The target was an AbiV family abortive infection protein.

Target sequence: MEAKLLKCLVIRNDLAEAALEIRNKGLYLAIAHLKTAFIGFHNLSDFETSIRLLYKDHRELSAGYAAIAPAVEFFSYLRNKFTGHLTDELLHKAIEWKPELLLTLDREHDASVVLIYNFWILETAINSYVDPDEKHKLFGTETDFNHPPDKDRFVETLLTTLDGAVAFLQSVEAALKTLVTVPEDNLELWKKAGLTDFAYIKGKKR

Starting minibinder sequence: GLAELAEKFRLRLAAFQALLPATDDYYYNADQGELGERDKERFEAAQEEYSIRRREFRKVAKEVKREEERQ

Computed backbone of the complex, before any changes:
Amino acid sequence: MEAKLLKCLVIRNDLAEAALEIRNKGLYLAIAHLKTAFIGFHNLSDFETSIRLLYKDHRELSAGYAAIAPAVEFFSYLRNKFTGHLTDELLHKAIEWKPELLLTLDREHDASVVLIYNFWILETAINSYVDPDEKHKLFGTETDFNHPPDKDRFVETLLTTLDGAVAFLQSVEAALKTLVTVPEDNLELWKKAGLTDFAYIKGKKR
Amino acid sequence: GLAELAEKFRLRLAAFQALLPATDDYYYNADQGELGERDKERFEAAQEEYSIRRREFRKVAKEVKREEERQ
Repeated sequence: MEAKLLKCLVIRNDLAEAALEIRNKGLYLAIAHLKTAFIGFHNLSDFETSIRLLYKDHRELSAGYAAIAPAVEFFSYLRNKFTGHLTDELLHKAIEWKPELLLTLDREHDASVVLIYNFWILETAINSYVDPDEKHKLFGTETDFNHPPDKDRFVETLLTTLDGAVAFLQSVEAALKTLVTVPEDNLELWKKAGLTDFAYIKGKKR
Repeated sequence: GLAELAEKFRLRLAAFQALLPATDDYYYNADQGELGERDKERFEAAQEEYSIRRREFRKVAKEVKREEERQ
């Protein structure tokens, strides 16, 4: 229960900080915070699976997550496709539909040009989230960040989902705090801490 | 036809070439702490122009493909 509470607090703080920064800076100045949000949503999705036992005694938690689950799945997908490995397949698709990217490859590349690349690659990942009928699974239509209504829809969805996720995690935090016992201070606790050695942490299942 | 497709491509490319300096100015002014509403509006206008020309190009490209498939 202590590890679950620690994980809950870390994920909530990461998502809350990302929401604050995206609101304050706006989409185009917040690429690092977008990536933080996508990682946080991926971690949230994994964490939610690990705490479903709580729904038995806290049924409102299940409804709270259900309201944001489709969007969380989408943003977790973006963590996998955009924030992760930047696969050649994704980059080839970005070039395919916006070949203007090629016209800038022989220029000096300052941070602003590279940020354009980031956003067009992100746009490509967004537009690849389609069903077999090539209809976007969340929005129903294509997203063009150069078109303000599409950009605003993406940002509003992201911020609304961040707020919902923070609220969900706050409720989970309250539930977990009823189950956690702070240990009494004793010599064995501190002796174990003083004798702790480190080994390579194997496996992904943390 | 192909002549219309070539014209829409030319307009799309011109809009992209205008978008680059608008983007550079936006990030430069943000970095200097001098990003004003006029800078944001200029950037958004350049983005919208590019979006319009890309959509027009795509529309004509689909019409050309459809005509070729009928022949």

All structures and binding outcomes described here were predicted by computation, and none was measured.

Trial 1 introduced Y26F, and the result was superior by the score to the starting design. Binder position 26, in helix 1, lay against target Y28 and L29 with either ring. The tyrosine hydroxyl had made no hydrogen bond to the target, so removing it may have suited this largely nonpolar patch while preserving the packing. The variant became the reference, the best design so far and the basis for further substitutions.

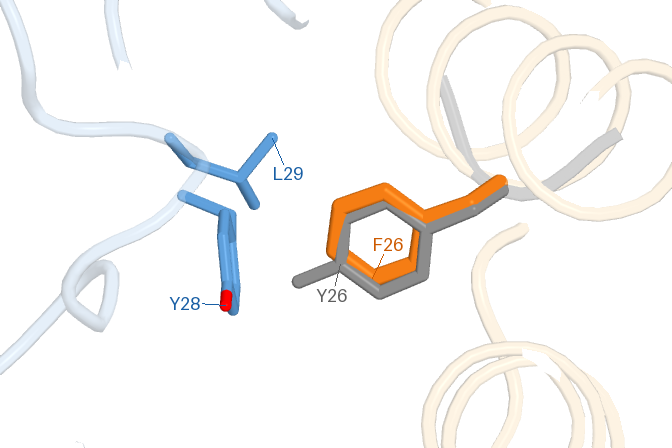
Y26F beside target Y28 and L29, with the old side chain in gray, the new one in orange and target residues in blue. Each close-up shows one of several predicted models, with close polar atoms joined by dashes; a bond that most other predictions lack is treated as absent in the text.

Trial 2, T23Q/Y50Q, made the design far less likely to bind, by the model. In the reference, binder T23 in helix 1 rested on target I116, while binder Y50 in helix 2 hydrogen-bonded to target E100 and packed against E100, W120 and N146. The variant could not be placed reliably on the target. Loss of the broad aromatic surface at position 50 was a plausible cause, although the longer polar side chain at 23 may also have contributed. Neither substitution was kept.

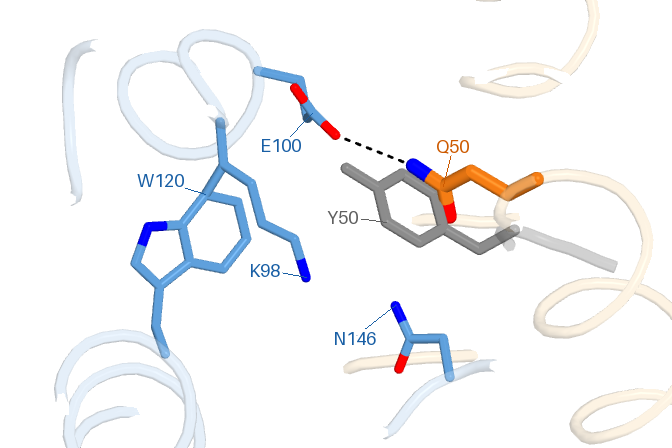
Y50Q shown with target K98, E100, W120 and N146.

In trial 3, the helix 2 pair Q47H/R55E was far inferior by the score, and the reference stood. Binder Q47 had hydrogen-bonded to target Y28 and contacted N146, and binder R55 had formed a salt bridge with target D144. No dependable arrangement of the new complex emerged. A glutamate at 55 would put a negative charge near that aspartate, which suggested repulsion, but its effect could not be separated from that of the histidine.

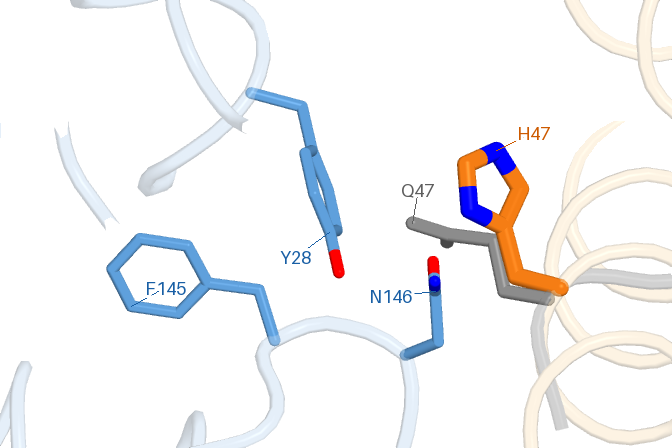
Q47H shown with target Y28, F145 and N146.

Trial 4 combined D25N/Y27V/R54Q/K59A and gave a design more likely to bind, by the model. In helix 1, binder Y27 had hydrogen-bonded to the backbone of target Y28 and packed against Y28, L29, S112 and L115, whereas the smaller valine sat on target A111 and S112. In helix 2, binder R54 had contacted target W97 and formed salt bridges with E142 and D144, but also lay near the positive charge of target K98. The glutamine only grazed K98, and binder R58 took over the pairing with target E142. Binder F16 lost its contact with target L103, and binder positions 25 and 59 had no stable contacts before or after.

Relief of charge repulsion or a better fit of the compact valine may have outweighed the lost interactions, but no single substitution could be credited. All four were carried forward.

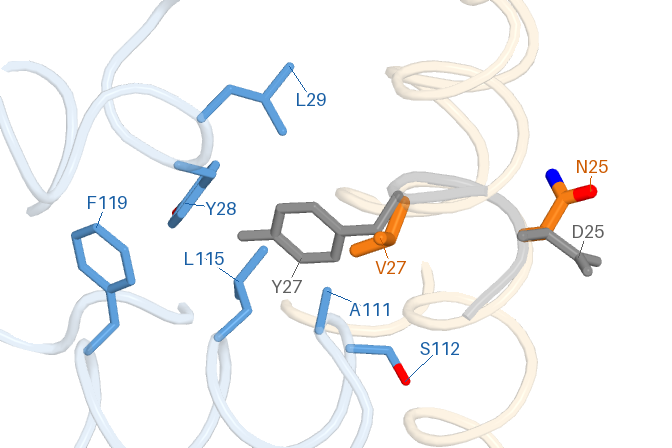
Y27V and D25N shown with target Y28, L29, A111, S112, L115 and F119.

With F16M/F26M/F43Q/E44D, trial 5 was far inferior to the new reference by the score. Binder F16, in helix 1, had nestled against target E100, T104 and W120, and binder F26 against target Y28, L29 and L115. From helix 2, binder F43 had met target Y28, and binder E44 had formed a salt bridge with target K151. The variant's position on the target was too uncertain to assign contacts. Exchanging rigid aromatic rings for flexible side chains probably degraded the packing at both patches, and the set was discarded.

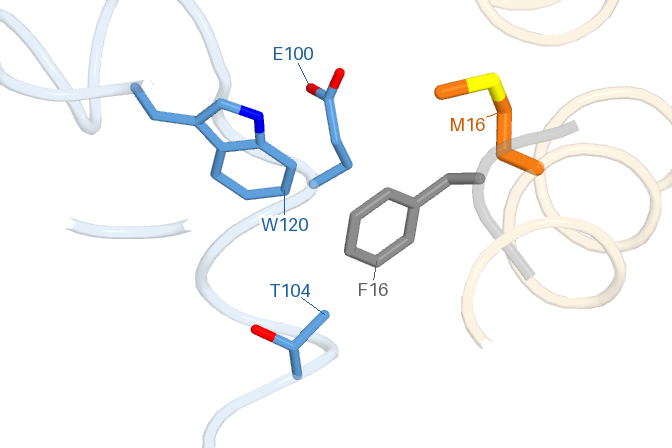
F16M shown with target E100, T104 and W120.

Trial 6 tested F43P/R55K, which left the design much less likely to bind, by the model. Binder F43 had leaned on target Y28, while binder R55 only brushed target D144 and H147 in this reference. The prediction gave no trustworthy binding geometry for the variant. Lysine preserved the positive charge, whereas proline removed an aromatic contact and tends to disrupt helices. Proline was therefore the likelier cause, though it was not tested alone. The reference was unchanged.

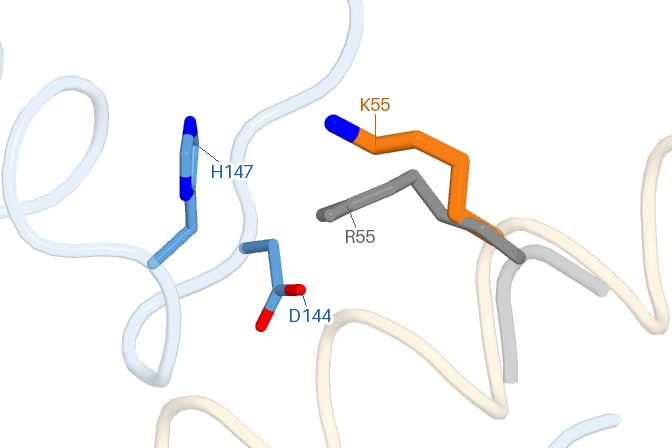
R55K shown with target D144 and H147.

P21A, the only substitution in trial 7, was about level with the reference by the score. Neither residue at this helix 1 position made a lasting contact with the target, although the neighboring binder L20 gained one with target I116. Alanine usually suits a helix better than proline does, but that brought no evident benefit here, and P21 was retained.

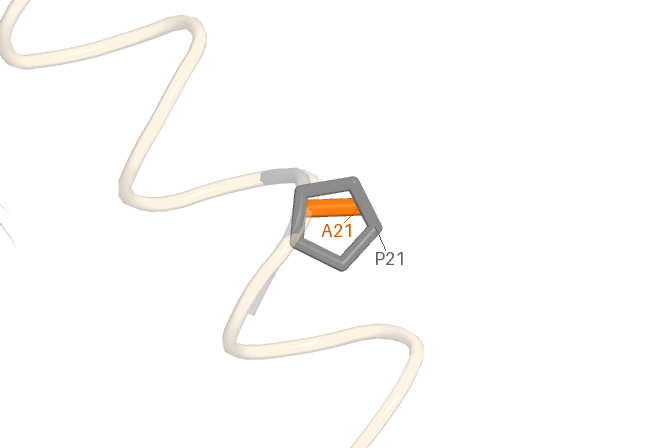
P21A on the binder, with no target residue near enough to be drawn.

In trial 8, F9L/Q32K proved superior by the score. Both positions were in helix 1, and neither engaged the target consistently before or after substitution. Elsewhere, binder F16 regained its contact with target L103. A small adjustment in how the helix sat was possible, but the contacts at the substituted positions did not explain the gain. This variant became the reference.

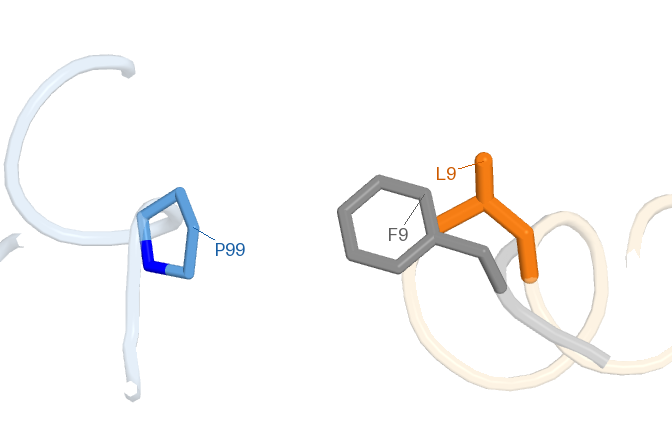
F9L shown with target P99.

Trial 9 made the substitutions A30W/Q47T/E48Q/R55N, and by the model the product was far less likely to bind. Binder W30, in helix 1, touched target L29 as the alanine had, but helix 2 lost much of its hold. Binder T47 kept the contact with target N146 and gave up those with Y28. Binder Q48 still met target P148 but lacked the backbone-to-backbone hydrogen bond with N146, and binder N55 scarcely reached target D144, with which R55 had formed a salt bridge. Binder Y50 and S51 also lost their packing against target N146 and H147, respectively. These changes suggested that helix 2 had loosened from the target loop spanning D144 to H147. None of the substitutions was adopted.

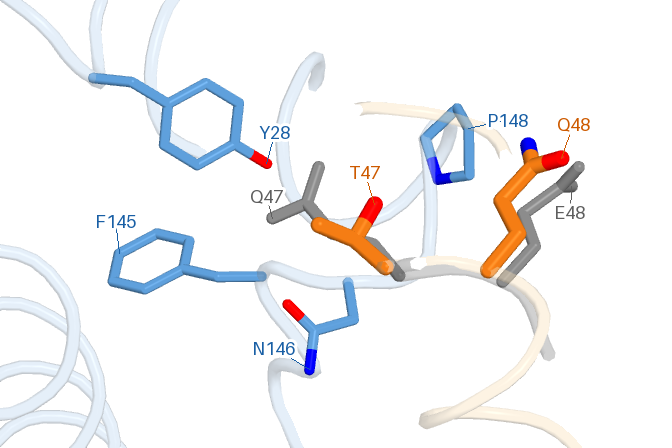
E48Q and Q47T shown with target Y28, F145, N146 and P148.

The D24F/A30V variant of trial 10 was inferior by the score and was set aside. Binder D24, in helix 1, had formed a salt bridge with target R107 and a hydrogen bond with S112, while lying close to the like-charged D110. Phenylalanine merely packed against target S112, and binder V30 maintained the contact with target L29. A nonpolar ring may have been a poor match for the charged surroundings of position 24, although valine, which is less favorable than alanine in a helix, could also have been responsible.

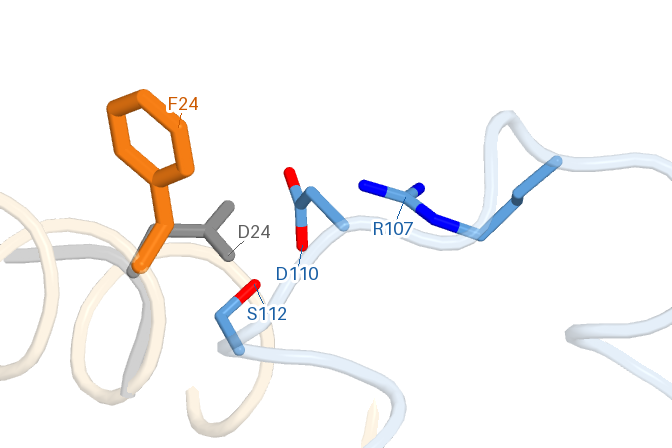
D24F shown with target R107, D110 and S112.

Trial 11, L13A/V27A/E44G/R55S, yielded a design much less likely to bind, by the model. Binder position 13, in helix 1, remained in only marginal contact with target E100 and L103. Binder A27 kept target S112 but lost A111, binder G44 no longer reached target P148, and binder S55 did not replace the salt bridge to target D144. The backbone hydrogen bond between binder E48 and target N146 also disappeared. Every substitution shortened a side chain, so the decline may have reflected several losses added together. The reference was kept.

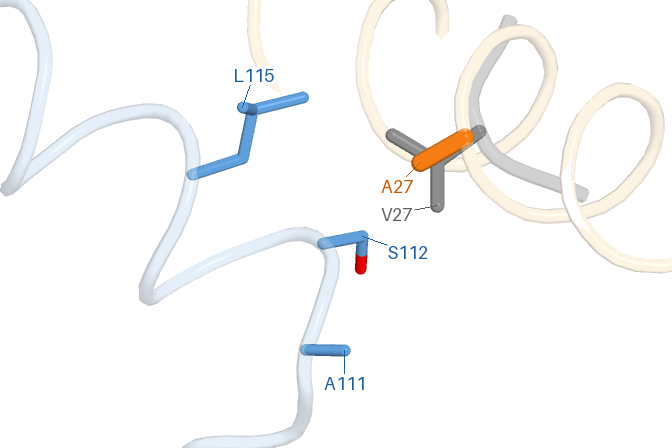
V27A shown with target A111, S112 and L115.

In trial 12, L9K/D24R was about as likely to bind as the reference, by the model, and was not carried forward. Binder position 9 still had no stable partner. Reversing the charge at 24 exchanged the roles of two target residues: the arginine formed a salt bridge with D110 and lay near the like-charged R107. The hydrogen bond to target S112 was lost, as were the contacts of binder F16 with target L103 and binder F26 with target L115, at no clear net cost. Because the target offered both charges here, either charge on the binder could apparently find a partner.

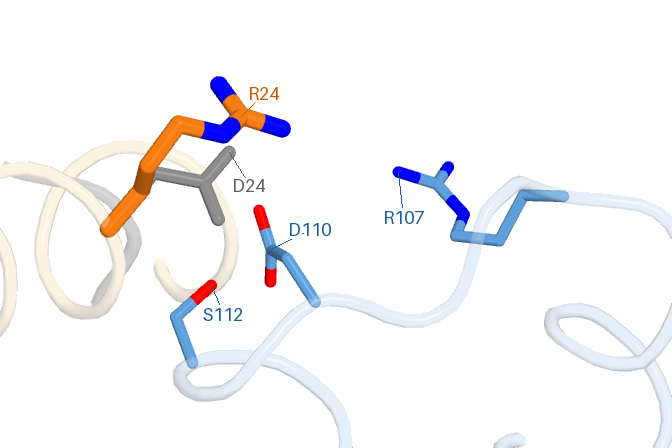
D24R shown with target R107, D110 and S112.

Trial 13 introduced T23S/F43V/E48S/Q54I, a combination that was far inferior by the score. Binder T23 had packed against target S112 and I116, and binder F43 against target Y28. Binder E48 had contacted target P148 and bonded through its backbone to N146, while binder Q54 only skimmed target W97 and K98. The variant had no reliably predicted placement. Smaller side chains at 23, 43 and 48 may have removed too much packing surface, but their individual effects were unresolved, and the reference remained in place.

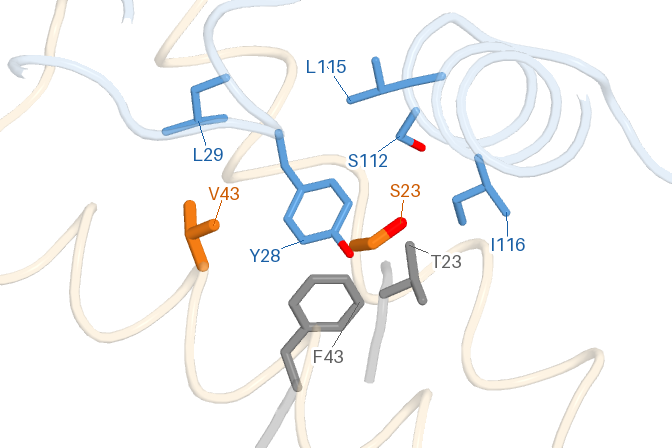
T23S and F43V shown with target Y28, L29, S112, L115 and I116.

In trial 14, F16A alone made the design far less likely to bind, by the model. The phenylalanine had spanned target E100, L103, T104 and W120, whereas alanine reached only E100. Binder R12, L20 and Y50 gained packing against target E100, T104 and K98, respectively. However, binder F26 lost target L115, and binder E48 lost both its backbone bond to target N146 and its contact with P148. These distant changes suggested that the ring at 16 helped to seat the whole binder, and F16 was retained.

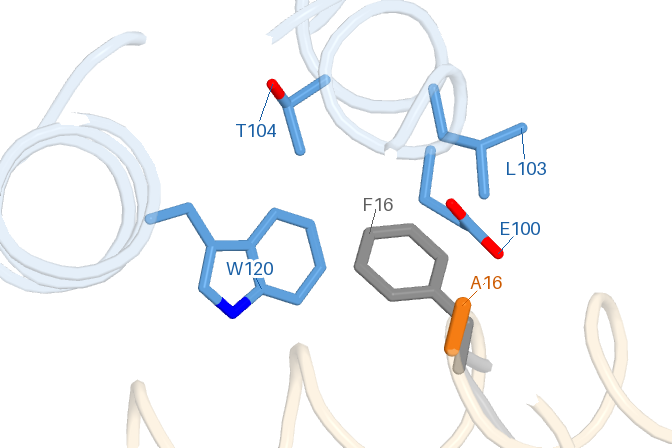
F16A shown with target E100, L103, T104 and W120.

Trial 15 tested E44D/Q47G, which was comparable to the reference by the score and did not replace it. Binder position 44 exchanged its packing against target P148 for a glancing contact with Y28. Binder G47 lost the hydrogen bond and packing with target Y28 and hardly touched N146, and binder Y50 also lost its contact with that asparagine. The Q47 side chain thus appeared dispensable in this setting, which suggested that loss of its contacts alone did not account for trials 3 and 9.

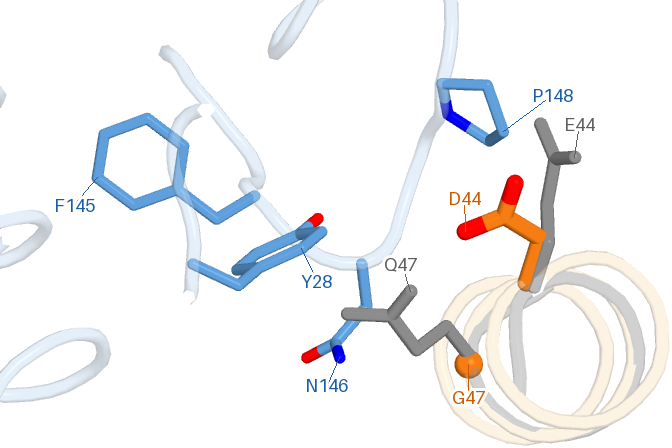
Q47G and E44D shown with target Y28, F145, N146 and P148.

The best design overall was the reference established in trial 8, which carried F9L/D25N/Y26F/Y27V/Q32K/R54Q/K59A. It was far superior to the starting design by the score, and its interface was predicted with confidence.

Final minibinder sequence: GLAELAEKLRLRLAAFQALLPATDNFVYNADKGELGERDKERFEAAQEEYSIRQREFRAVAKEVKREEERQ

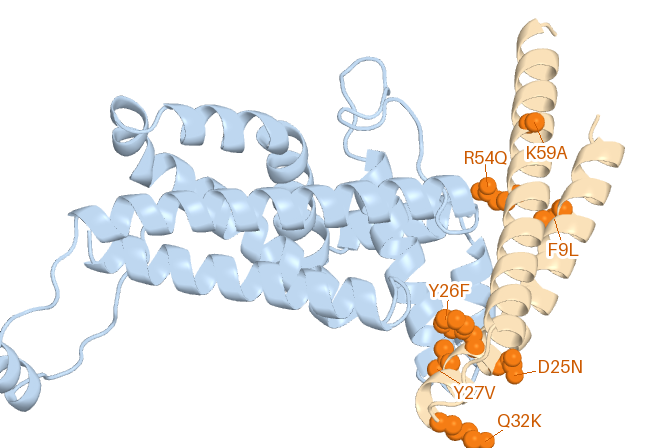
The whole final complex, with the target in pale blue, the binder in pale orange and the side chains that differ from the start as orange spheres.

Taken together, the predictions favored a binder with aromatic packing from both helices. The clearest requirement was a large hydrophobic side chain at binder position 16, where phenylalanine met target E100, L103, T104 and W120. Phenylalanine was also preferred to tyrosine at binder position 26, against target Y28 and L29. Evidence from combined substitutions supported keeping binder F43 on target Y28, binder Y50 on target E100 and W120, and the compact binder residues T23 and V27 along the target helix bearing A111, S112 and I116.

Around this packing, the favored designs placed binder R55 and R58 opposite the acidic target residues D144 and E142, and held the backbone of binder E48 against that of target N146. Binder R12 paired with target E100 and the backbone of W97, although it was never varied. Binder position 24 accepted either charge, and E44D/Q47G was tolerated. The predictions argued most directly against cutting F16 down to alanine. Less directly, they disfavored replacing the rings at binder positions 43 and 50, putting proline in helix 2, placing a nonpolar ring at 24, and removing or reversing the positive charge at 55.